Mutating an antibody Fv against Entamoeba ubiquitin-related modifier 1

The target, a ubiquitin-related modifier 1 homolog from Entamoeba: MVVKIELSGGLEYDAKTTHFEIEIGNIKTMRDVIHKIKEIQTGLAPIFTEESVIPGIIVLINDADWELVGMLDSEVHDGDVISLISSIHGG

The starting Fv: VH: QVQLVQSGAEVKKPGASVKVSCETSGYDFTYDFLSWVRQAPGHGLEWMGWIRVDNGETNYAQKLQGRVTMTTDTSTSTAYMELRSLRSDDTAVYYCARLQFGLMLAEYWGQGTLVTVSS VL: DIQMTQSPSSVSASVGDRVTITCRASQGIDFGLAWFQHKPGKAPKLLIYAAEYLQSGVPSRFSGSGSGTDFTLTISSLQPEDFATYYCQQTGDKRLTFGQGTRLEIK

Here is the predicted structure of the unmutated complex.
């Protein structure tokens, strides 16, 4: 049972991959997903703040902006696709 | 642990060229971006350019266009900066830095290389 | 290239003082601004990224603010190790220009 992470806009270079998976153990929310991302992809840690992401980062859960489904408190399920997209200039 | 180790100090005459190396370790070089920055005595930091390791793409400061060449050697995990047609105002400490591409962050730096240009 | 103008050029301050340094971009760079600390004989050190976010391991007395063209670095209570030169760098496009620097000296 996994959540899929997809990267674009230059983030794929910081993570050294275009995508990866996170196994769902006790992961229930996007907050849990982000905590796990920071553990396994240290190059991505700077995009995440305490409450959100830095300006210029887009977070999609199954192609919907996470602001529409609860941001950090959004529920995540087996097979969900999380897209992290940098729109910061310079890329 | 990420580490960038640069080549030693150099003394050059005007009109010559210099090639500074930056040997990296502690990470996978093939997905890396390297930035070069210099500081002349009594002056501030000046961004020189960056190179994308996997495809050789470069972006140079406008003032250095045509005089600078940045290259890499993936077999030795080493980045190079060559500056040609040296002038006395090219005397500076030259730094390499690992650049996070998506955020353009220079988190890790080499120790610096002093290049002195004098007649 | 985007030009970055820092103010002041230098400041003389005492341990415990609050210091504010400003940086202005010649055109809009949204939040694409980093702050660096530079001491003689050492490599520059990243302090702040995306205008206001602290780099890991940087003391909380450092803070950044601003967006667009006007940015500020604040040190809330100077410590002896904070005497250095500070630089802003724009990261809003691919040509990562620095400001001219602000020298922070002991009074």
């Amino acid at each position: 049972m996994v959540v899929k992470i997809e990267l674009s806009g230059g983030l794929e270079y910081d993570a050294k991959t275009t995508h990866f998976e996170i196994e769902i153990g006790n992961i229930k929310t996007m907050r849990d997903v982000i905590h796990k991302i920071k553990e396994i992809q240290t190059g991505l840690a700077p995009i995440f703040t305490e409450e959100s992401v830095i300006p210029g980062i887009i977070v999609l859960i199954n192609d919907a902006d996470w602001e529409l489904v609860g941001m950090l408190d959004s529920e995540v399920h087996d097979g969900d696709v999380i897209s992290l997209i940098s729109s910061i200039h310079g890329g | 642990q990420v580490q960038l180790v640069q080549s030693g100090a150099e003394v050059k005459k005007p009109g010559a060229s210099v090639k500074v190396s930056c040997e990296t370790s502690g990470y996978d070089f093939t997905y890396d971006f390297l930035s070069w920055v210099r500081q002349a005595p009594g002056h501030g930091l000046e961004w020189m350019g960056w190179i994308r390791v996997d495809n050789g793409e470069t972006n140079y400061a406008q003032k250095l266009q045509g005089r600078v060449t940045m290259t890499t050697d993936t077999s030795t995990s080493t980045a190079y900066m060559e500056l040609r047609s040296l002038r006395s105002d090219d005397t500076a400490v030259y730094y390499c830095a690992r650049l996070q591409f998506g955020l353009m962050l220079a988190e890790y730096w080499g120790q610096g290389t002093l290049v002195t240009v004098s007649s | 290239d985007i030009q970055m103008t820092q103010s002041p050029s230098s400041v003389s301050a005492s341990v415990g003082d609050r210091v504010t340094i400003t940086c202005r971009a010649s055109q809009g760079i949204d939040f694409g601004l980093a702050w660096f600390q530079h001491k003689p004989g050492k490599a520059p050190k990243l302090l702040i990224y995306a205008a206001e976010y602290l780099q890991s391991g940087v003391p909380s007395r450092f803070s950044g603010s601003g967006s667009g063209t006007d940015f500020t670095l604040t040190i809330s209570s100077l410590q002896p190790e904070d005497f250095a030169t500070y630089y802003c760098q724009q990261t809003g496009d691919k040509r990562l220009t620095f400001g001219q620097g602000t020298r922070l000296e002991i009074k």

Antibody residues are marked HC (heavy chain) or LC (light chain) and numbered sequentially along each chain. Unmarked residues belong to the target. All structures and outcomes here come from a structural model, so treat them as plausible predictions that no experiment has checked.

The site spans a helical stretch around Tyr13 and Asp14, nearby Lys16, a largely nonpolar patch of Pro46, Ile47, Ile54 and Pro55, and the C-terminal segment from Ser86 onward. At the start, CDR-H1 meets Lys16, CDR-H2 meets Tyr13, and CDR-H3 reaches Asp14, Ser86, Pro46 and Ile47. The light chain covers Pro46, Ile54 and Pro55, with CDR-L3 beside the target's tail. Each trial is made on, and compared with, the baseline, meaning the best design so far.

Trial 1. LC Gly92→Ala leaves the score about level. The glycine in CDR-L3 only grazes His89, and alanine merely grazes Ile88 as well, while HC Phe101 loses touch with Gly91. The methyl group seems to fit without finding much to do. The baseline stays.

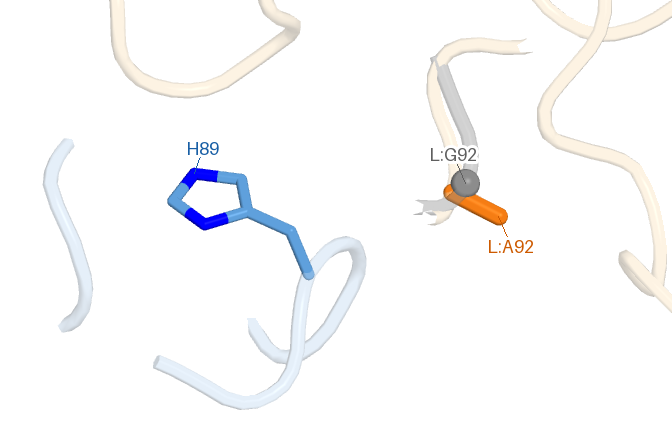
LC Gly92→Ala near His89, with the old side chain in gray, the new one in orange and target residues in blue. Each close-up shows one of several predicted models, with close polar atoms joined by dashes; a bond that most other predictions lack is treated as absent in the text.

Trial 2. With LC Lys94→Ser, the score is essentially unchanged. Lysine rests against the terminal Gly91, whereas the shorter serine makes no lasting contact, and HC Phe101 also leaves Gly91. This suggests that holding the very tip of the tail is worth little. The mutation is dropped.

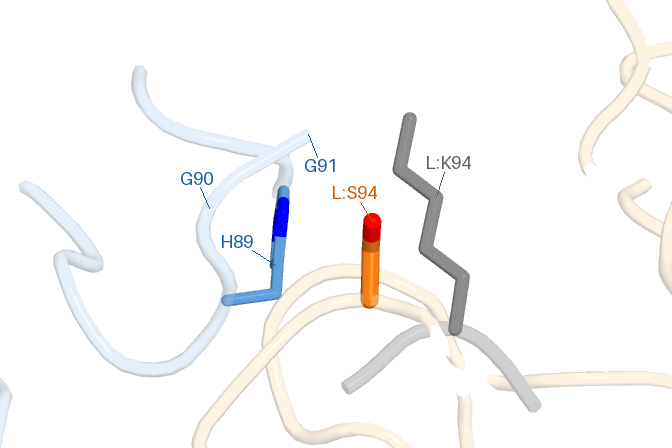
LC Lys94→Ser with His89, Gly90 and Gly91.

Trial 3. HC Phe101→Met plus HC Leu105→Ile is inferior by the score. In the baseline, HC Phe101 lies against Gly10, Tyr13 and Gly91 and hydrogen-bonds to Asp14 through its backbone, while HC Leu105 just brushes Pro46. The mutant cannot be placed reliably. Losing the flat ring beside Tyr13 is the likelier cause, but the two CDR-H3 changes are not separated.

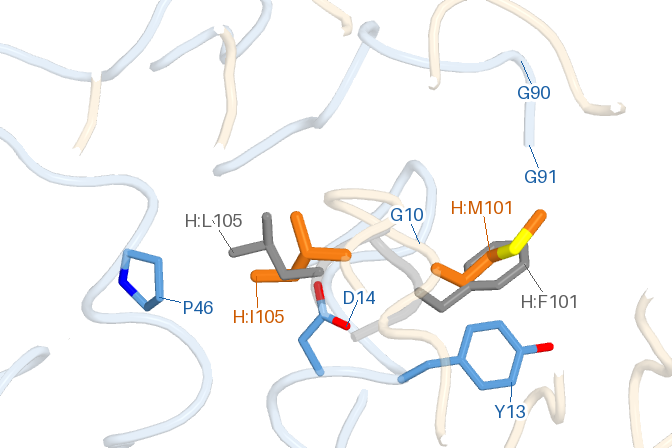
HC Phe101→Met and HC Leu105→Ile with Gly10, Tyr13, Asp14 and Pro46.

Trial 4. HC Phe101→Leu with HC Gly102→Leu gives an inferior score. HC Gly102 normally brings its backbone close enough to hydrogen-bond with Asp14 and Ser86, and the mutant has no trustworthy pose. A leucine there could crowd the approach, and the missing ring next door could hurt too. Neither is kept.

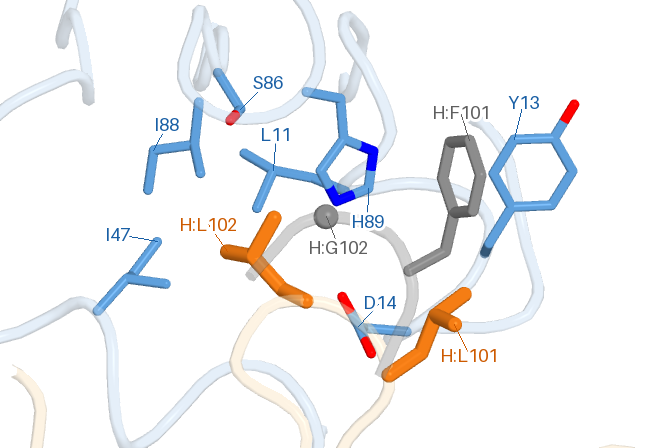
HC Phe101→Leu and HC Gly102→Leu with Leu11, Tyr13, Asp14 and Ser86.

Trial 5. LC Tyr49→Trp, alone, is inferior by the score. This framework tyrosine sits against Pro46 and Ile54 and hydrogen-bonds to the Pro46 backbone. With tryptophan, the model settles on no clear arrangement. The larger ring lacks the hydroxyl and presumably cannot reproduce that combination of fit and bonding.

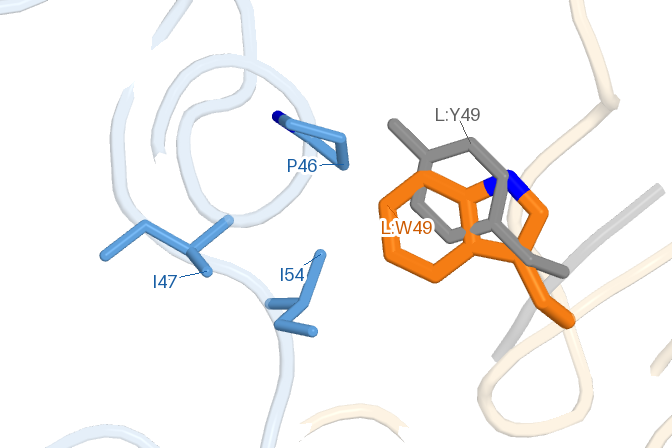
LC Tyr49→Trp with Pro46, Ile47 and Ile54.

Trial 6. HC Gly102→Ser, HC Leu103→Phe and LC Lys94→Thr together come out even with the baseline. Serine adds a side-chain hydrogen bond to Asp14 and trades the backbone bond to Ser86 for one to His89. Phenylalanine keeps leucine's contacts with Pro46 and Ile47 and adds Ile54 and Ile88, while threonine lets go of Gly91. HC Gln100 shifts its hydrogen bond from Gly43 to Asp14, and LC Tyr53 leaves Pro55. Gains and losses may cancel, and the set is not adopted.

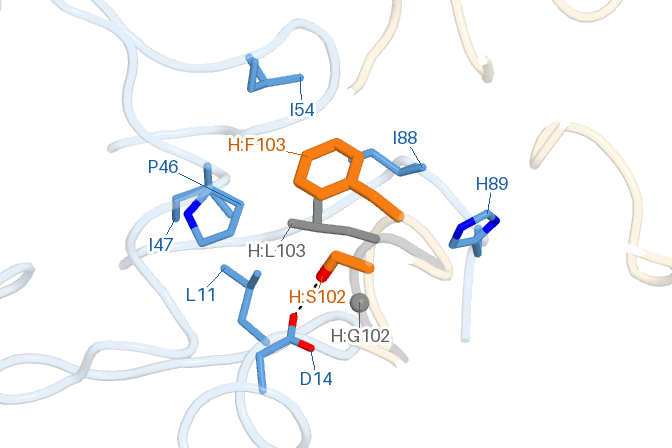
HC Gly102→Ser and HC Leu103→Phe with Asp14, Pro46, Ile47, Ile54, Ile88 and His89.

Trial 7. For HC Tyr31→Glu, the score is inferior. The CDR-H1 tyrosine lies along Lys16 and makes a backbone hydrogen bond to it. Glutamate could in principle pair with the lysine, yet no dependable complex emerges. My inference is that the broad ring against the lysine's hydrocarbon stem matters more than an opposite charge.

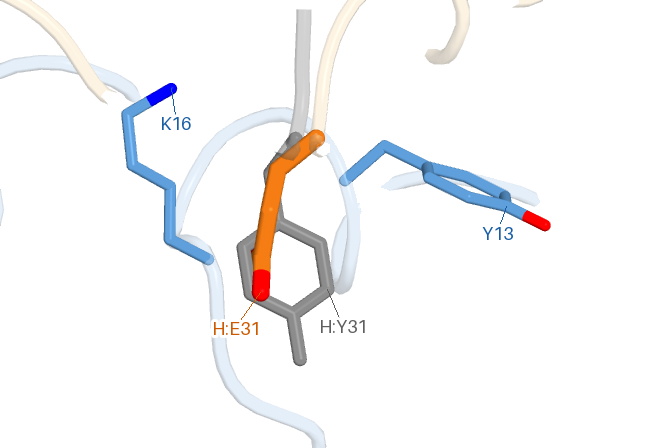
HC Tyr31→Glu with Tyr13 and Lys16.

Trial 8. Combining LC Phe31→Glu with LC Gly92→Ala yields a design that is inferior by the score. The CDR-L1 phenylalanine covers Pro55, the glycine hardly reaches His89, and the mutant's placement is uncertain. Since the alanine alone is neutral in trial 1, suspicion falls on glutamate, a poor substitute for an aromatic face against a proline ring.

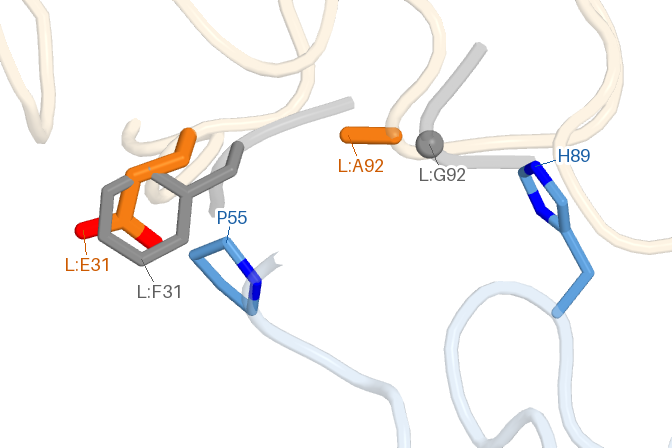
LC Phe31→Glu and LC Gly92→Ala with Pro55 and His89.

Trial 9. LC Thr91→His with LC Lys94→Tyr is superior by the score. Threonine only skims His89, whereas the new histidine rests on Ile88. Tyrosine gives up lysine's contact with Gly91 and both lies against and hydrogen-bonds to His89. CDR-H3 adjusts too: HC Gln100 gains a hydrogen bond to Asp14, the HC Gly102 backbone gains one to His89, HC Leu103 reaches Ile54, and HC Phe101 releases Gly91. The tail's large side chains probably offer a better grip than its final glycine. Credit belongs to the pair, and both enter the baseline.

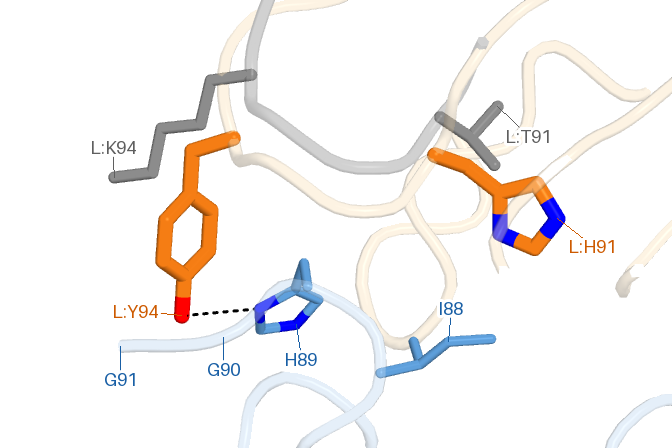
LC Thr91→His and LC Lys94→Tyr with Ile88, His89, Gly90 and Gly91.

Trial 10. HC Tyr31→Ile and HC Phe101→Leu make the design far inferior by the score. The rings that cover Lys16 and the Gly10/Tyr13 surface both become branched aliphatic groups, and the pose is no longer reliable. Blame cannot be divided, but together with trials 3, 4 and 7, this suggests that these spots want aromatic shape as well as hydrophobicity.

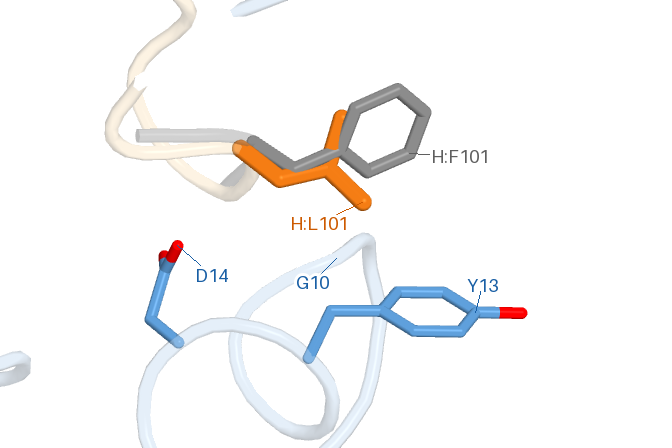
HC Phe101→Leu with Gly10, Tyr13 and Asp14.

Trial 11. The combination of HC Gly102→Asn, LC Phe31→Tyr and LC Tyr53→Val scores as inferior. Asparagine keeps the backbone bonds to Asp14 and His89, touches Leu11 and reaches Ser86 with its side chain. The new tyrosine still covers Pro55, but valine in CDR-L2 retains only Ile54, losing Thr49 and Pro55. Also gone are the hydrogen bonds from HC Asp28 to Lys16 and HC Arg52 to Tyr13, and the HC Leu103 contact with Ile47. Reduced coverage or a displaced CDR-H3 could each be responsible.

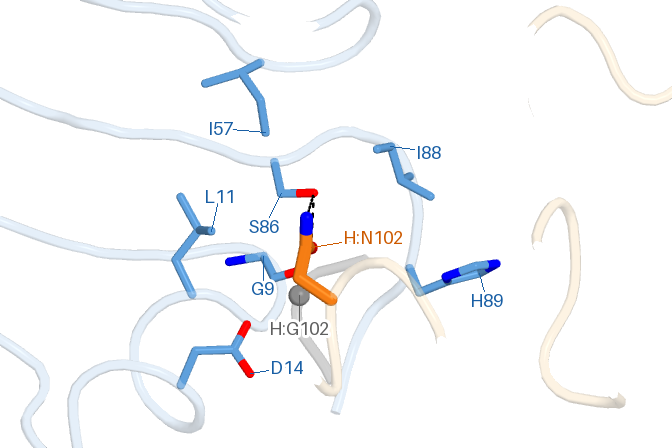
HC Gly102→Asn with Leu11, Asp14, Ser86 and His89.

Trial 12. By the score, HC Gly102→Tyr is far inferior. Glycine's backbone bonds to Asp14, Ser86 and His89, and with tyrosine the model finds no convincing pose. This single mutation is the clearest evidence that space here is tight: a large ring probably keeps the loop from reaching those partners.

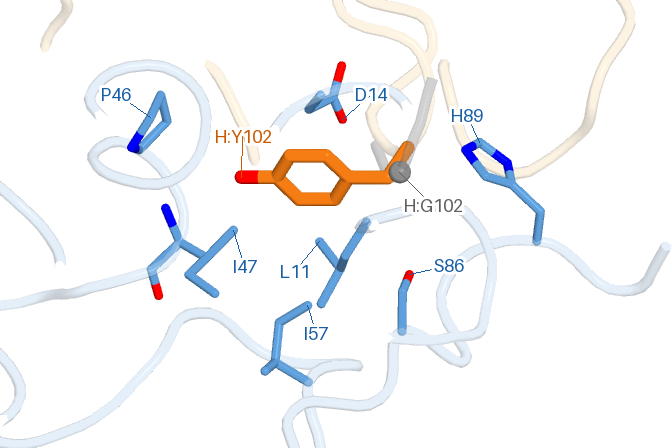
HC Gly102→Tyr with Leu11, Asp14, Ser86 and His89.

Trial 13. LC Gly32→Trp, LC Tyr53→His and LC Gly92→Tyr produce no real change in the score. Where glycine only grazes Ile88, tryptophan covers Ile54, Gly56 and Ile88. Histidine keeps Thr49 and Ile54 but not Pro55, and the new tyrosine scarcely meets Ile88. HC Phe101 takes over the backbone bond to His89 from HC Gly102, and HC Met104 gains Ile88, while LC Ala50 loses Ile54 and LC His91 loses Ile88. The added bulk seems mostly to redistribute contacts, so the baseline stands.

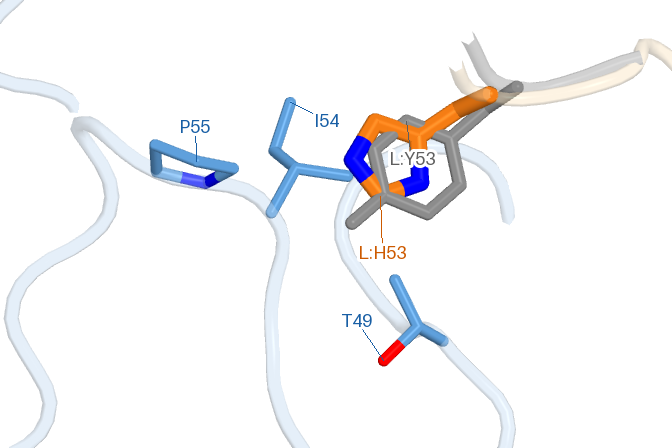
LC Tyr53→His with Thr49, Ile54 and Pro55.

Trial 14. HC Gln100→Arg with HC Gly102→Thr proves inferior by the score. Arginine keeps glutamine's bond to the Gly43 backbone and lies on Gly43 and Pro46, but it leaves Asp14 and forms no salt bridge. Threonine touches Leu11 and adds a bond to Asp14 while losing Ser86. HC Phe33 and HC Arg52 stop packing against Tyr13, and HC Asp28 loses its bond to Lys16. Either larger side chain might be nudging the heavy chain out of position.

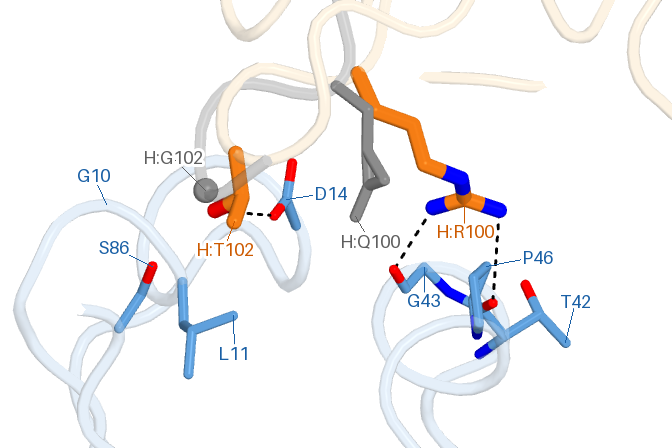
HC Gln100→Arg and HC Gly102→Thr with Leu11, Asp14, Gly43, Pro46 and Ser86.

Trial 15. HC Gln100→Met is far superior by the score. Glutamine hydrogen-bonds to Asp14 and the Gly43 backbone. Methionine makes neither bond, instead keeping the packing against Asp14 and extending it to Pro46. HC Asp28 also loses its bond to Lys16. A flexible, uncharged, nonpolar chain probably suits this gap because it fills space without the cost of stripping water from a polar group, a cost arginine would also pay. Methionine joins the baseline.

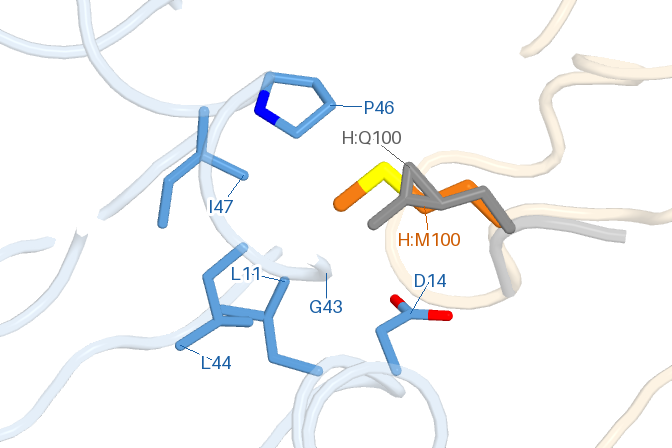
HC Gln100→Met with Asp14, Gly43, Leu44 and Pro46.

Trial 16. HC Asp54→Val turns out inferior by the score. Neither residue at this CDR-H2 position makes a stable contact with the target, so the contacts do not explain the result. Aspartate stays.

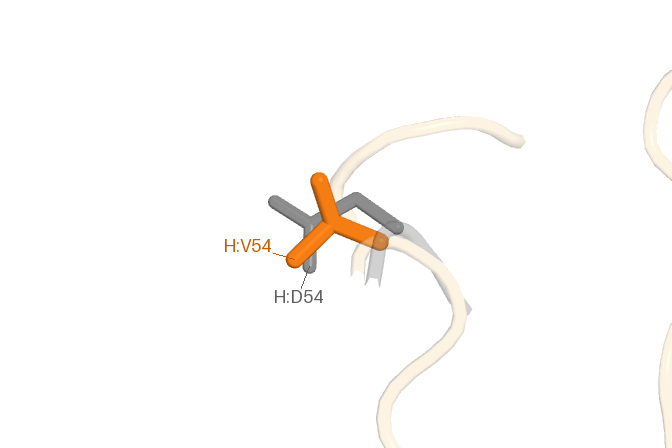
HC Asp54→Val, with no target residue near enough to draw.

Trial 17. The score holds steady with LC Gly32→Ala and LC Gly92→Ala. The first alanine turns a glancing contact with Ile88 into real packing, and the second remains at the fringe of Ile88, His89 and Gly90. HC Leu103 also reaches Ile88, and HC Asp28 regains its bond to Lys16. As in trial 13, more contact around Ile88 brings no evident benefit, and neither mutation is kept.

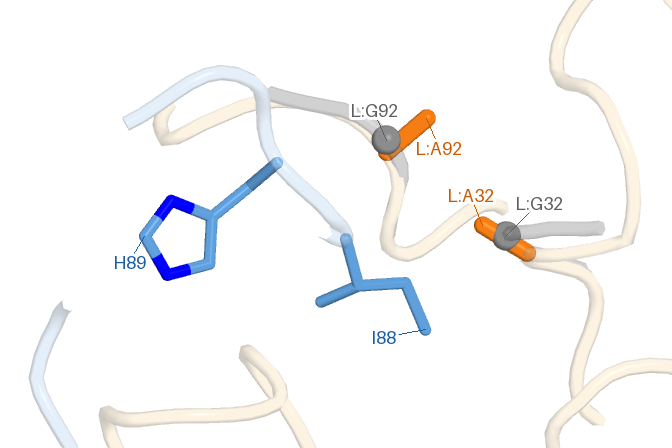
LC Gly32→Ala and LC Gly92→Ala with Ile88 and His89.

Trial 18. HC Glu107→Gln, LC Gly92→Ala and LC Asp93→Ser give a superior score. All three positions stay peripheral, the first brushing Pro46 and the others the tail. HC Asp28 recovers its bond to Lys16, but that also happens in trial 17 without a gain, so the contacts explain little. Removing two negative charges near an acidic target may help, although no variant tests either alone. All three are carried forward.

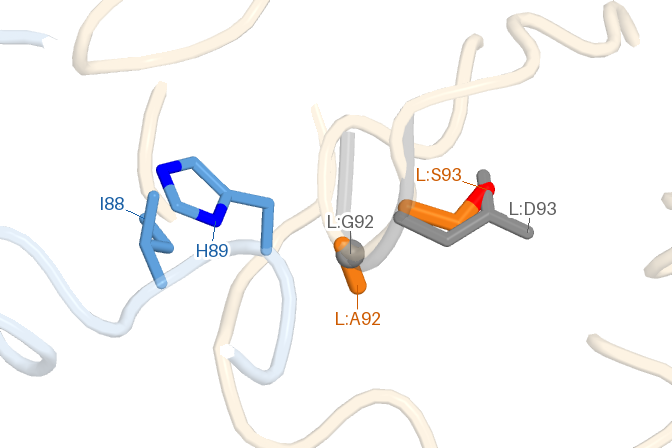
LC Gly92→Ala and LC Asp93→Ser with Ile88 and His89.

The best design overall is the one from trial 18: VH: QVQLVQSGAEVKKPGASVKVSCETSGYDFTYDFLSWVRQAPGHGLEWMGWIRVDNGETNYAQKLQGRVTMTTDTSTSTAYMELRSLRSDDTAVYYCARLMFGLMLAQYWGQGTLVTVSS VL: DIQMTQSPSSVSASVGDRVTITCRASQGIDFGLAWFQHKPGKAPKLLIYAAEYLQSGVPSRFSGSGSGTDFTLTISSLQPEDFATYYCQQHASYRLTFGQGTRLEIK

It carries HC Gln100→Met, HC Glu107→Gln, LC Thr91→His, LC Gly92→Ala, LC Asp93→Ser and LC Lys94→Tyr. By the score it is far superior to the start, and its interface is predicted with confidence.

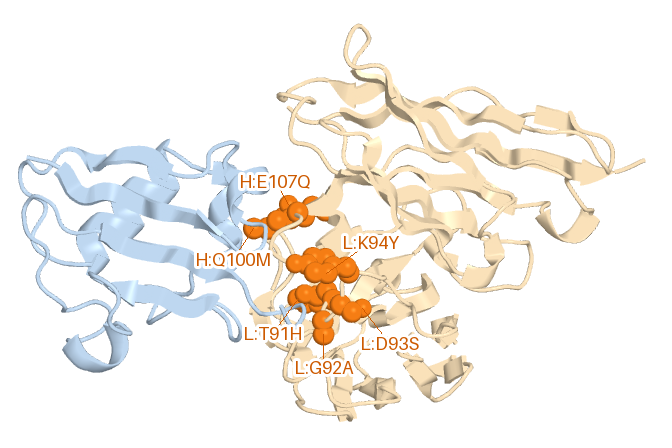
The whole final complex, with the target in pale blue, the Fv in pale orange and side chains that differ from the start as orange spheres.

So what does this target want? In CDR-H3, the predictions favor methionine at HC 100 between Asp14 and Pro46, phenylalanine at HC 101 against Tyr13, and glycine at HC 102, whose backbone bonds to Asp14, Ser86 and His89. Serine is tolerated there in one combination, but every design with something larger fares worse. A hydrophobic residue at HC 103 covers Ile47 and Ile54.

Around that core, the predictions favor rings: HC Tyr31 on Lys16, LC Phe31 on Pro55, LC Tyr49 at Pro46, LC Tyr53 across Thr49 and Ile54, and the LC His91/Tyr94 pair on Ile88 and His89. Neutral residues at HC 107 and LC 93 are favored more tentatively.

They argue against crowding HC 102, replacing those rings with acidic or aliphatic side chains, enlarging LC Tyr49 to tryptophan, or putting valine at HC 54. Extra hydrogen bonds and contacts are not enough in themselves, since the largest predicted gain comes from giving up hydrogen bonds for nonpolar packing.